# L,D-TPase binder: a trial-by-trial notebook

The target was the L,D-TPase catalytic domain-containing protein from Actinomycetota.

Target sequence: MASAGVHRGPRHHVMLSLDDRVYAAAGFLAATMLTAGLLTAGAGAGPDRRARPGARAAHRAVPGRQPLVVLSHDHAVRAAPNAQARRTGTIAARRPLTHVRTVLPVLGRARAGRGSWIHVRLPGRPNGHAGWISADHTRRTYTDWRVSIRLSTRRVTVFHRGRVEGRFRAVVGRASTPTPRGHFFVEEAVPLSRLGGPFALAISARSNVYQQFAGGPGQVALHGTTGLAGALGTAVSHGCIRLSRRAITWLARRTGPGVPLTIRS

Starting binder, a 73-residue minibinder and the first reference: DEQEEIYIDLIDDFEDEYSEEKGLSDKQEEELNKMLTILLNELISLYRKGIKFSKKEVKELLELVAIEFEKRN

Computed backbone of the complex, before any changes:
């Protein structure tokens, strides 16, 4: 943020810096917060059980929407969007822990001859890597959910359709076994009956240092705190993100494979 | 978006400091979390409409939230 030369010697008391509209909005916001507290106590009719069909026929893209692709078959991963491009690996049709279909964030699309190709973010090392797969044996879908994790504040922020729906304190990795930063996604949700339960969201990130979580060497997850030491809001884990039982349950109910997740300092 | 991240950080920092300073109960922390989430969403909404708040202005709004929170307690 560069502020040099922004202000040119005030002629009147703009030193209040807050517009009268902003003060009025803040007062209105405070009153709205009172009403929101009342709404949680009077949970009557839930959200509309019927979608508003037809009203959305000509609407634009929903803010925060992530295009996704669901795999029905294993796919060769290629460096470029054509069948002759160098093969860099294989992405399996199913996740290794729960065997649910693999769902990947779509970064782009291309055509080559009569072939359609999808640029996807991939799980595993190197963290955040991407590649091209054939569109054959895939299905388009999307998610309106996104997760942002800030390591310095030890918080998880959850967005739905571009609005914040939840904000949670977390345990994150210690300096010697840091939680990786980057752009990731949820691979699968795993119910856990014991340590770290009741859920783990296995994500595409892999630790540089720590060797194992159930999905392979060094897989990072968001999970609960059951049976684990360390207060929420601290940096004491071996790289996983720990949430309260309530928070991980809330998140697992609303998110699933393919949901994008960004981890930043 | 960088500005949205600045808002998140300011609100998160305030929430942590205020909760620690006041020794809030779990129920009080949940209420403060809800109030601050509403503020955050309004700041983001206004930013998307071209209205940006400075760090100083956000801190002033956080003081108003604190005043309202204390009225409830």
């Amino acid at each position: 943020m560069a502020s040099a030369g922004v202000h040119r010697g005030p002629r009147h008391h703009v030193m209040l810096s807050l517009d009268d509209r902003v003060y009025a909005a803040a007062g209105f916001l405070a009153a709205t917060m009172l009403t929101a507290g009342l709404l949680t106590a009077g949970a009557g009719a839930g959200p509309d059980r019927r979608a508003r069909p037809g009203a959305r026929a000509a609407h634009r893209a929903v803010p925060g929407r992530q295009p996704l692709v669901v795999l029905s078959h294993d796919h060769a991963v290629r460096a470029a969007p054509n069948a002759q491009a160098r093969r860099t690996g294989t992405i399996a049709a199913r996740r290794p822990l729960t065997h649910v279909r693999t769902v990947l964030p779509v970064l782009g699309r291309a055509r080559a001859g009569r072939g359609s190709w999808i640029h996807v973010r991939l799980p595993g090392r190197p963290n955040g890597h991407a590649g091209w797969i054939s569109a054959d044996h895939t299905r388009r879908t999307y998610t309106d959910w996104r997760v942002s994790i800030r390591l310095s504040t030890r918080r998880v922020t959850v967005f739905h359709r571009g609005r914040v729906e939840g904000r949670f304190r977390a345990v994150v990795g210690r300096a010697s076994t840091p939680t990786p930063r980057g752009h990731f996604f949820v691979e699968e949700a795993v119910p856990l009956s014991r340590l770290g339960g009741p859920f783990a969201l296995a994500i595409s990130a892999r630790s540089n240092v720590y060797q194992q979580f159930a999905g392979g060497p060094g897989q990072v997850a968001l999970h609960g705190t059951t049976g684990l030491a360390g207060a929420l809001g601290t940096a004491v884990s071996h790289g996983c993100i720990r949430l309260s039982r309530r928070a991980i349950t809330w998140l697992a109910r609303r998110t699933g494979p393919g949901v994008p997740l960004t981890i930043r300092s | 978006d960088e500005q949205e991240e600045i808002y998140i950080d300011l609100i998160d920092d305030f929430e942590d400091e205020y909760s620690e300073e006041k020794g809030l109960s779990d129920k009080q922390e949940e209420e403060l979390n809800k109030m601050l989430t509403i503020l955050l969403n309004e700041l983001i909404s206004l930013y998307r409409k071209g209205i940006k708040f400075s760090k100083k202005e956000v801190k002033e709004l956080l003081e108003l939230v604190a005043i309202e929170f204390e009225k409830r307690n």

Every structure and every change in binding reported here is a computational model's prediction; none was observed in an experiment.

## Trial 1: N73Q

The mutation replaced Asn73, the binder's last residue, with glutamine. Asn73 had no lasting contact with the target.

Binding-wise, the N73Q variant was predicted to be essentially unchanged, and the reference was kept. Gln73 found no lasting contact either. The pose moved a little: the binder's Arg48 gained packing against target Pro63, while Glu57 lost its packing on target Leu18. A swap of one polar side chain for a similar one, away from the target, would be expected to matter little.

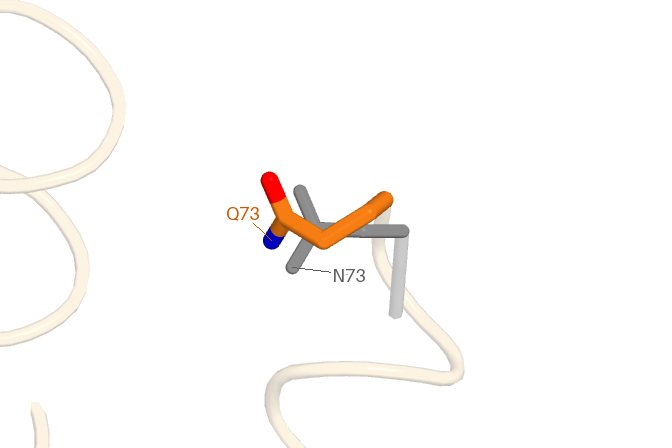
Close-up of N73Q, with the old side chain in gray and the new one in orange; no target residue, which would be blue, is close enough to be drawn. Here and below, any dashes link polar atoms that lie close in one sampled model; the description keeps to bonds found in a majority of the models.

## Trial 2: D9W + D16E + N33D

Asp9 and Asp16 sit on the binder's first helix. Asp9 formed salt bridges with target Arg150 and Arg264, and Asp16 with target Arg155 and Arg169. Asn33, on the second helix, hydrogen-bonded to the backbone of target Arg167.

As a result of D9W + D16E + N33D, predicted affinity toward the target was lost, and the reference stayed. Trp9 still packed on Arg150 but had no charge to offer. Glu16 made only slight contact with target Thr153 and Arg154, while Asp33 gained a salt bridge with Arg167. The likely reason is that this one new charge pair did not make up for those lost at positions 9 and 16, though the trial cannot separate the three mutations.

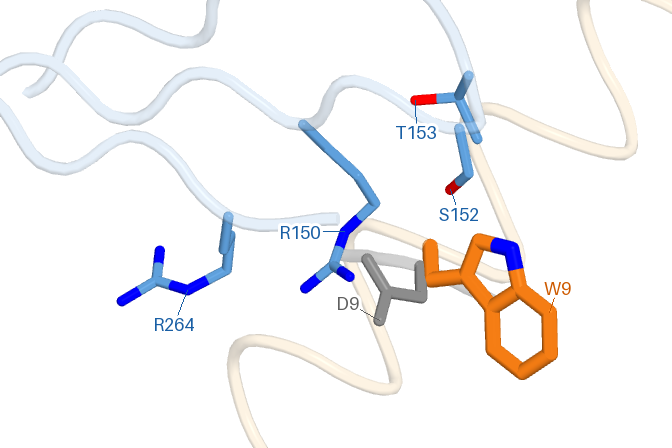
Close-up of D9W, with target residues Arg150, Ser152, Thr153 and Arg264.

## Trial 3: D16Y + L36E + K56N

Asp16 again started with its salt bridges to target Arg155 and Arg169. Leu36, on the second helix, only grazed target Arg167, and Lys56, on the third, had no lasting contact.

As far as binding the target goes, D16Y + L36E + K56N was predicted to be detrimental, so the reference did not change. Tyr16 kept no more than a light touch on Arg155. Glu36 gained a salt bridge with Arg167, and the binder's Glu30 gained one with target Arg246, but Met35 lost its packing on target Met33. Asn56 touched nothing. Tyrosine cannot replace the negative charge that aspartate offered two arginines, which may explain part of the loss.

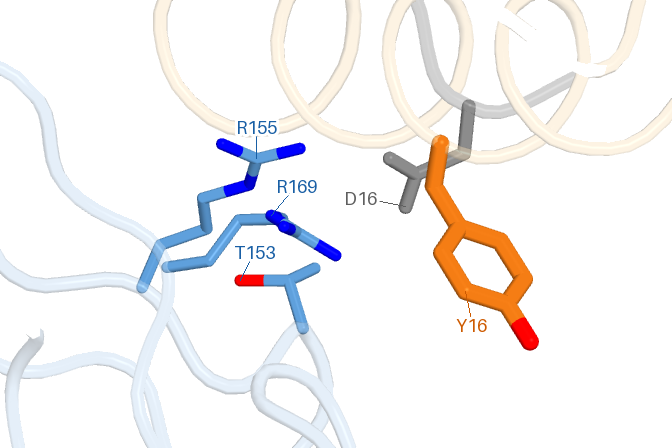
Close-up of D16Y, with target residues Thr153, Arg155 and Arg169.

## Trial 4: M35K + I38V + K56F

Met35 and Ile38, on the second helix, both packed on target Met33. Lys56 remained without a lasting contact.

Binding-wise, the M35K + I38V + K56F variant was predicted to be about unchanged, and it was not carried forward. In a shifted pose, Lys35 and Val38 both packed on target Val22 instead, and Phe56 still touched nothing. Glu30 gained a salt bridge with Arg246, while Thr37 lost its packing on Arg167 and Arg48 lost its packing on target Gly162. Gains and losses may simply have balanced.

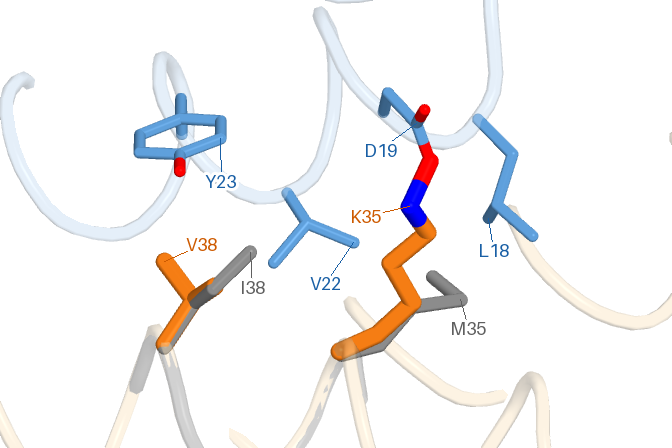
Close-up of M35K and I38V, the old binder laid onto the new pose, with target residues Leu18, Asp19, Val22 and Tyr23.

## Trial 5: L39M + E42T + E60A

Leu39 and Glu42, on the second helix, packed on target Leu29. Glu60, on the third, only brushed target Tyr23.

As a result of L39M + E42T + E60A, predicted affinity toward the target was gained, and this variant became the reference. Met39 kept the contact with Leu29, Thr42 packed on both Phe28 and Leu29, and Ala60 packed on Val22. Removing two negative charges beside a mostly nonpolar surface is a plausible reason, but the three mutations were not tested apart.

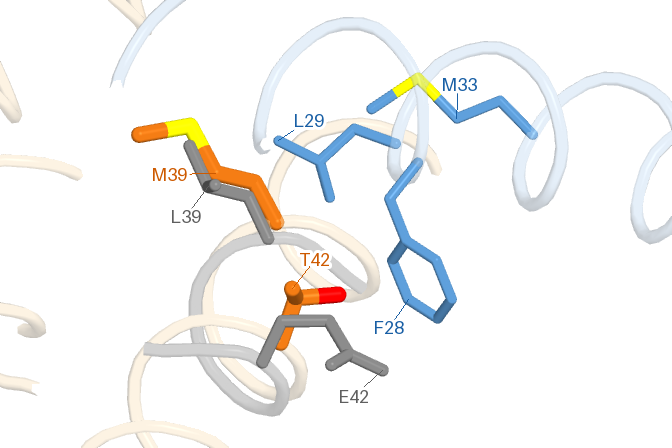
Close-up of L39M and E42T, with target residues Phe28, Leu29 and Met33.

## Trial 6: D12N + D26E + I38E

In the new reference, Asp12 on the first helix packed on target Thr153 and Arg155 and formed a salt bridge with Arg167. Ile38 packed on target Thr32 and Met33. Asp26, on the second helix, had no lasting contact.

As far as binding the target goes, D12N + D26E + I38E was predicted to be roughly neutral, and the reference was kept. Asn12 held its packing and hydrogen-bonded to Thr153 and Arg167. Glu38 left the nonpolar patch for a salt bridge with target Arg163, while Glu26 still touched nothing. The new polar contacts may have offset the lost packing.

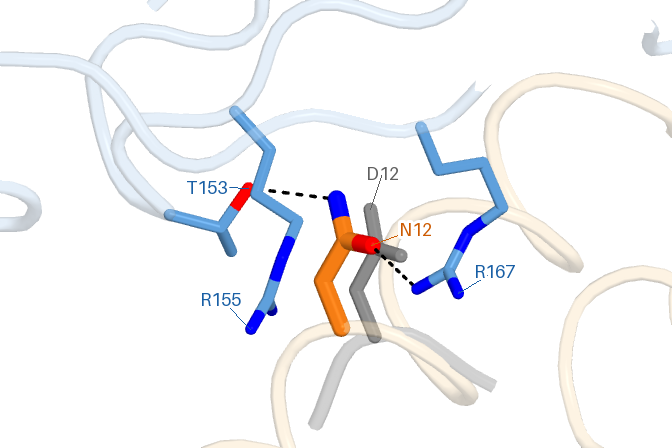
Close-up of D12N, with target residues Thr153, Arg155 and Arg167.

## Trial 7: I38V + N41H + K71R

Ile38 packed on Thr32 and Met33. Asn41, farther along the second helix, packed on Arg163 and Val164 and hydrogen-bonded to the backbone of Val164. Lys71, on the third helix, had no lasting contact.

Binding-wise, the I38V + N41H + K71R variant was predicted to be severely impaired, and it was set aside. Val38 kept its neighbors and added target Leu38. His41 kept the backbone hydrogen bond but not the packing on Val164, which Thr37 also lost. Arg71 touched nothing. A poorer fit around Val164 is the best clue, yet it seems small for so large a drop.

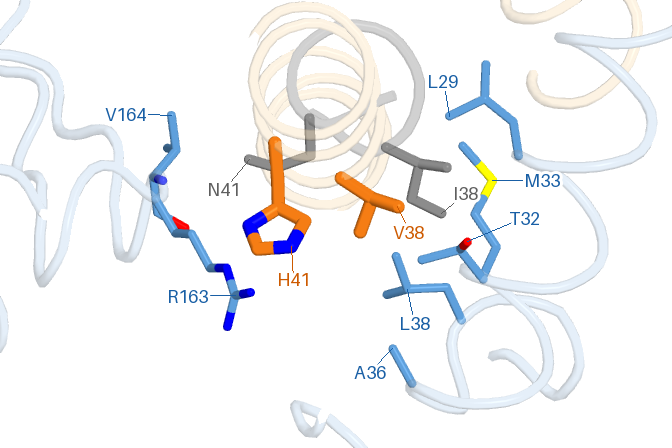
Close-up of I38V and N41H, with target residues Leu29, Thr32, Met33, Ala36, Leu38, Arg163 and Val164.

## Trial 8: L40R

This single mutation replaced Leu40, a second-helix residue that packed on target Val164.

As a result of L40R, predicted affinity toward the target was heavily lost, and the reference stood. The model could not place the variant reliably, so no contacts can be read for Arg40. With nothing else altered, the drop belongs to this mutation. A positive charge in place of a nonpolar side chain, beside Val164 and close to Arg167, is a likely cause.

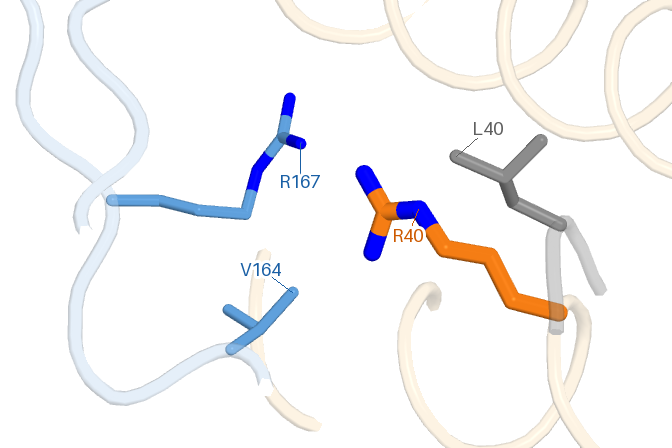
Close-up of L40R, with target residues Val164 and Arg167.

## Trial 9: E15Y + F53Y + R72W

Glu15, on the first helix, packed on Arg155 and formed salt bridges with Arg155 and Arg167. Phe53, in the loop before the third helix, packed on target Arg21 and Ala25. Arg72, near the binder's end, lightly touched Met33 and target Leu34.

As far as binding the target goes, E15Y + F53Y + R72W was predicted to be detrimental, and the reference remained. Tyr15 still packed on Arg155 but lost both salt bridges, while Tyr53 and Trp72 held no lasting contact. The missing negative charge at position 15 probably contributed, as may the lost packing at 53.

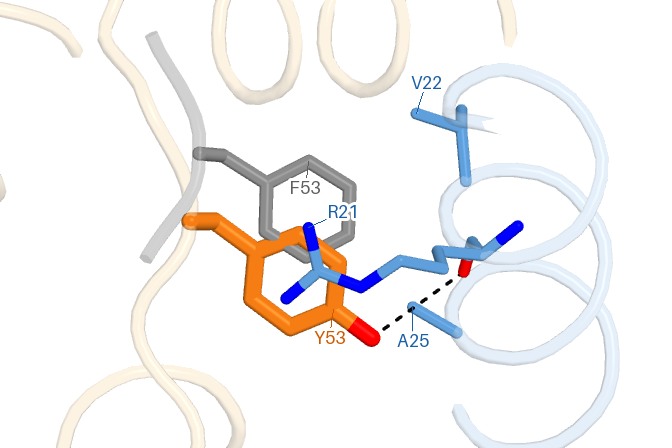
Close-up of F53Y, with target residues Arg21, Val22 and Ala25.

## Trial 10: D12E + S19T + T37N

Asp12 packed on Thr153 and Arg155 and paired with Arg167. Ser19, at the end of the first helix, barely met target Arg169. Thr37 packed on Val164 and Arg167.

Binding-wise, the D12E + S19T + T37N variant was predicted to be severely impaired, and the reference was retained. Glu12 hydrogen-bonded to Thr153 and packed on Arg155 but lost the salt bridge with Arg167. Thr19 touched nothing, and Asn37 hydrogen-bonded to Arg167 without packing on Val164. Glutamate has the same charge as aspartate, so its extra length may have suited this spot poorly.

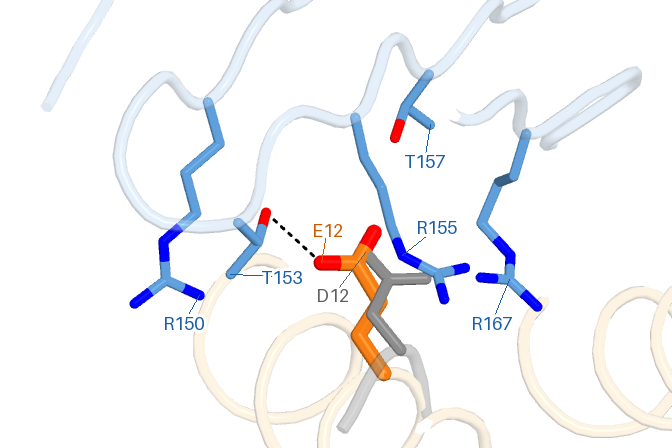
Close-up of D12E, with target residues Arg150, Thr153, Arg155, Thr157 and Arg167.

## Trial 11: L62S

Leu62, on the third helix, had no lasting contact with the target and was the only residue mutated.

As a result of L62S, predicted affinity toward the target was gained, and the variant became the new reference. Ser62 did not touch the target either. The pose shifted: binder residues Lys34 and Ile38 gained packing on target Leu38, and Glu68 on target Leu39, while Glu15, Thr37 and Lys56 each lost some packing. The gain belongs to L62S, but these mixed contacts do not explain it.

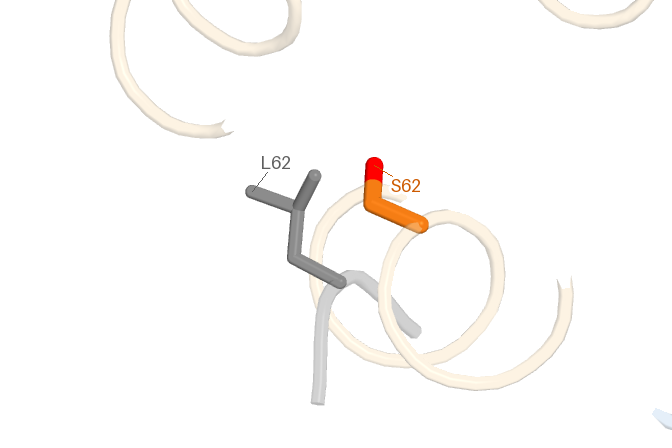
Close-up of L62S; no target residue is close enough to be drawn.

## Trial 12: E5R + D26R + V65A

Glu5, on the first helix, formed salt bridges with Arg150 and Arg264. Asp26 had no lasting contact. Val65, on the third helix, packed on Met33.

As far as binding the target goes, E5R + D26R + V65A was predicted to be detrimental, and the reference was kept. Arg5 now sat near Arg264, like charge facing like charge. Arg26 remained free of the target, and Ala65 lost the contact with Met33. Repulsion at position 5 is a reasonable suspect, alongside the smaller side chain at 65.

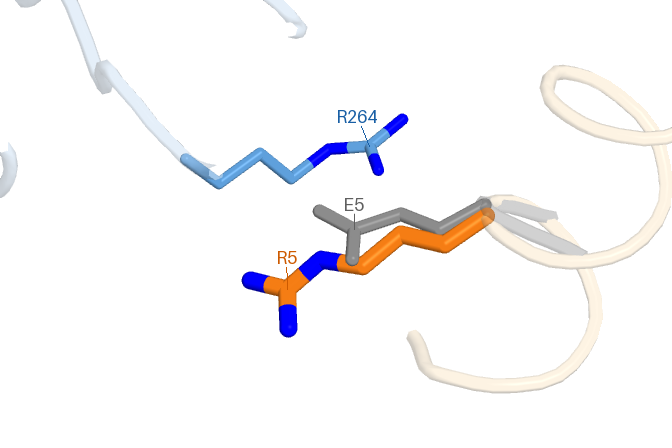
Close-up of E5R, the old binder laid onto the new pose, with target residue Arg264.

## Trial 13: E30F + N41D + R72I

Glu30, on the second helix, formed a salt bridge with Arg246. Asn41 packed on Arg163 and Val164 and hydrogen-bonded to the backbone of Val164. Arg72 packed on Leu39 of the target.

Binding-wise, the E30F + N41D + R72I variant was predicted to be severely impaired, so it was not adopted. Phe30 packed on Arg246 without a charge to pair with it. Asp41 gained a salt bridge with Arg163 but lost both contacts with Val164, and Ile72 held nothing. The new charge pair apparently did not repay these losses, whose shares remain unknown.

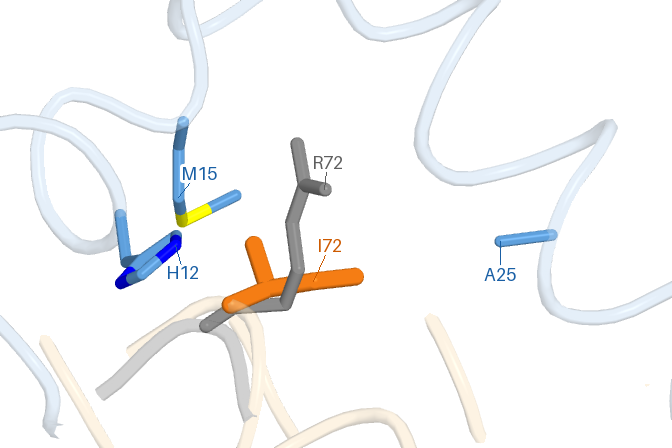
Close-up of R72I, the old binder laid onto the new pose, with target residues His12, Met15 and Ala25.

## Trial 14: D12Q + N33I + I38M

Asp12 formed salt bridges with Arg155 and Arg167. Asn33 hydrogen-bonded with Arg167 through its own backbone and, through its side chain, to the backbone of that arginine. Ile38 packed on Thr32, Met33 and Leu38.

As a result of D12Q + N33I + I38M, predicted affinity toward the target was heavily lost, and the reference stayed in place. Gln12 hydrogen-bonded to Thr153 and target Thr157 instead of pairing with the arginines. Ile33 packed among Arg155, Arg167 and Arg169, keeping only the hydrogen bond from its backbone. Met38 kept Met33 and Leu38 but lost Thr32. Losing polar partners for the arginines at positions 12 and 33 is a likely part of the cause.

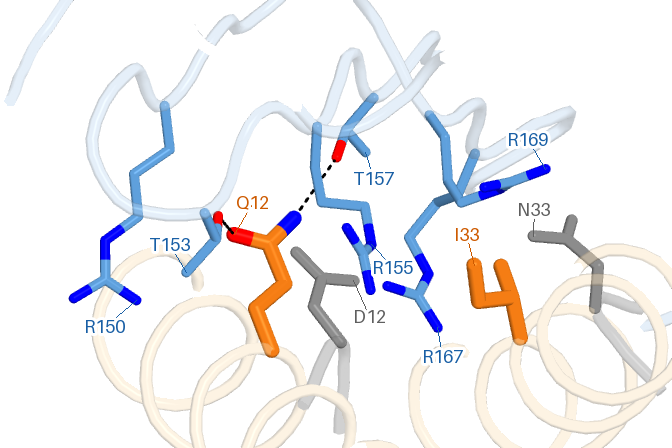
Close-up of D12Q and N33I, with target residues Arg150, Thr153, Arg155, Thr157, Arg167 and Arg169.

## Trial 15: I11Q + N41E + A60Y

Ile11, on the first helix, slightly touched Arg167. Asn41 had its usual packing on Arg163 and Val164 and its hydrogen bond to the backbone of Val164. Ala60 lightly met Leu18 and Val22.

As far as binding the target goes, I11Q + N41E + A60Y was predicted to be strongly detrimental, and the reference was unchanged. No reliable placement emerged, so the new side chains have no contacts to report. The added bulk of Tyr60 and the charge of Glu41 are both possible causes, and nothing here tells them apart.

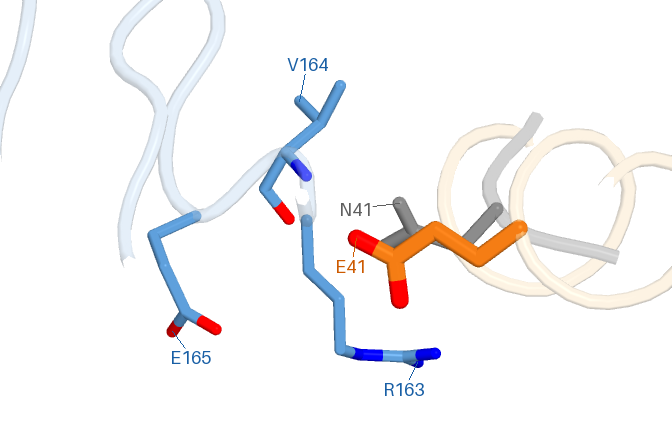
Close-up of N41E, the variant laid onto the earlier design's pose, with target residues Arg163, Val164 and Glu165.

## Trial 16: T37K + L40M + L64M

Thr37 packed on Val164 and hydrogen-bonded to Arg167. Leu40 packed on Val164. Leu64, on the third helix, lightly touched Leu18 and target Ala26.

Binding-wise, the T37K + L40M + L64M variant was predicted to be severely impaired, and the reference held. Lys37 packed on Val164 and Arg167 and hydrogen-bonded to the backbone of target Glu165. Met40 packed on the same two residues, and Met64 stayed loosely placed near Val22, Tyr23 and Ala26. A lysine set against Arg167 brings two positive charges together, which may have hurt, although most contacts survived.

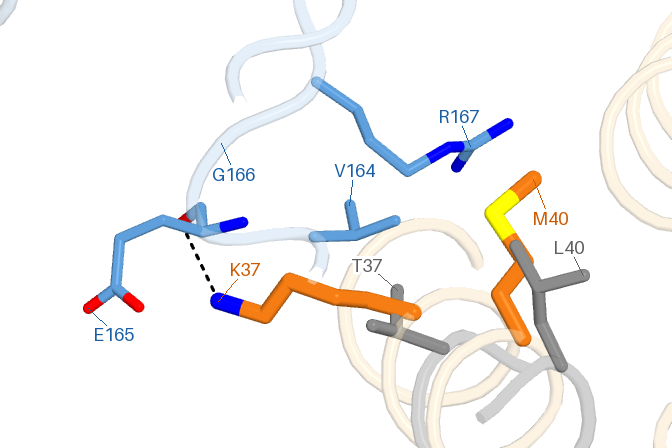
Close-up of T37K and L40M, with target residues Val164, Glu165, Gly166 and Arg167.

## Trial 17: D12N + E20K + K49G

Asp12 packed on Arg155 and formed salt bridges with Arg155 and Arg167. Glu20, near the end of the first helix, and Lys49, near the end of the second, had no lasting contact.

As a result of D12N + E20K + K49G, predicted affinity toward the target was gained, and this variant became the reference. Asn12 still packed on Arg155 and hydrogen-bonded to both arginines, while Lys20 and Gly49 touched nothing. Asparagine can serve both arginines without a charge, but that alone does not explain a gain, and the credit cannot be divided.

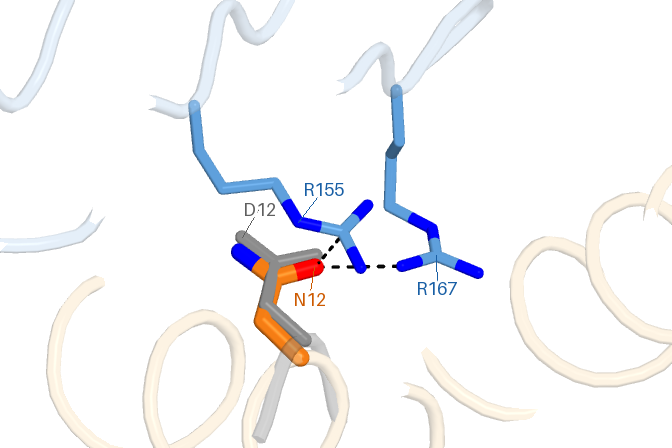
Close-up of D12N, with target residues Arg155 and Arg167.

## Trial 18: I38E + F53N + K71R

Ile38 packed on Thr32 and Met33, and Phe53 on Ala25. Lys71 had no lasting contact.

As far as binding the target goes, I38E + F53N + K71R was predicted to be detrimental, and the reference was kept. None of the three new side chains held a lasting contact. Packing also disappeared nearby, from Met35 on Met33, Met39 on Leu29 and Thr42 on Phe28. Placing polar side chains against a nonpolar surface is the likely reason.

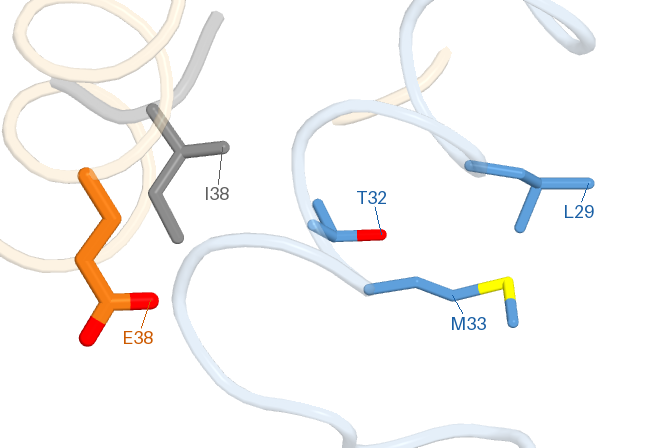
Close-up of I38E, with target residues Leu29, Thr32 and Met33.

## The overall best

The best design was the trial 17 variant, predicted to bind far better than the start. It carried L39M + E42T + E60A + L62S + D12N + E20K + K49G.

Final sequence: DEQEEIYIDLINDFEDEYSKEKGLSDKQEEELNKMLTIMLNTLISLYRGGIKFSKKEVKALSELVAIEFEKRN

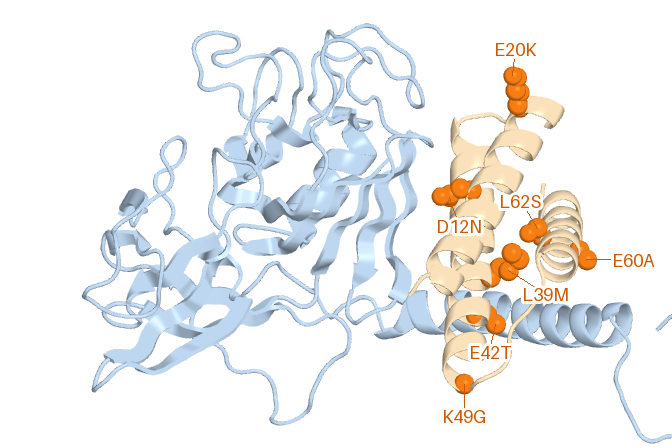
The whole final complex, target pale blue and binder pale orange, with side chains that differ from the start as orange spheres.

## What this target wants from a binder

The predictions favor a binder with two distinct faces. One meets the target's arginines. Negative side chains at positions 5, 9, 15, 16 and 30 paired with Arg150, Arg155, Arg167, Arg169, Arg246 and Arg264, and every trial that removed one of these charges scored worse, always alongside other mutations. Position 16 also seemed to prefer aspartate to the longer glutamate. Position 12 accepted asparagine, whereas glutamate and glutamine appeared only in losing combinations. Asn33 is best left alone on present evidence.

The other face covers the nonpolar surface from Leu18 to Met33. It favors nonpolar side chains at positions 39, 53, 61, 64 and 65, with small ones at 42 and 60. Phe53 appeared in two losing combinations, once changed to tyrosine and once to asparagine. Position 38 is less clear: valine and glutamate each appeared in one neutral and one losing combination.

Between these faces, Thr37, Leu40 and Asn41 meet the stretch around Val164. Arginine at 40 is the clearest thing to avoid, since it was tested alone. Histidine, aspartate and glutamate at 41 all came with large losses, as did asparagine and lysine at 37, so keeping the original residues is the safer choice.

Finally, residues away from the target can still matter. L62S alone improved the prediction without touching the target, for reasons the contacts do not show, while N73Q changed almost nothing.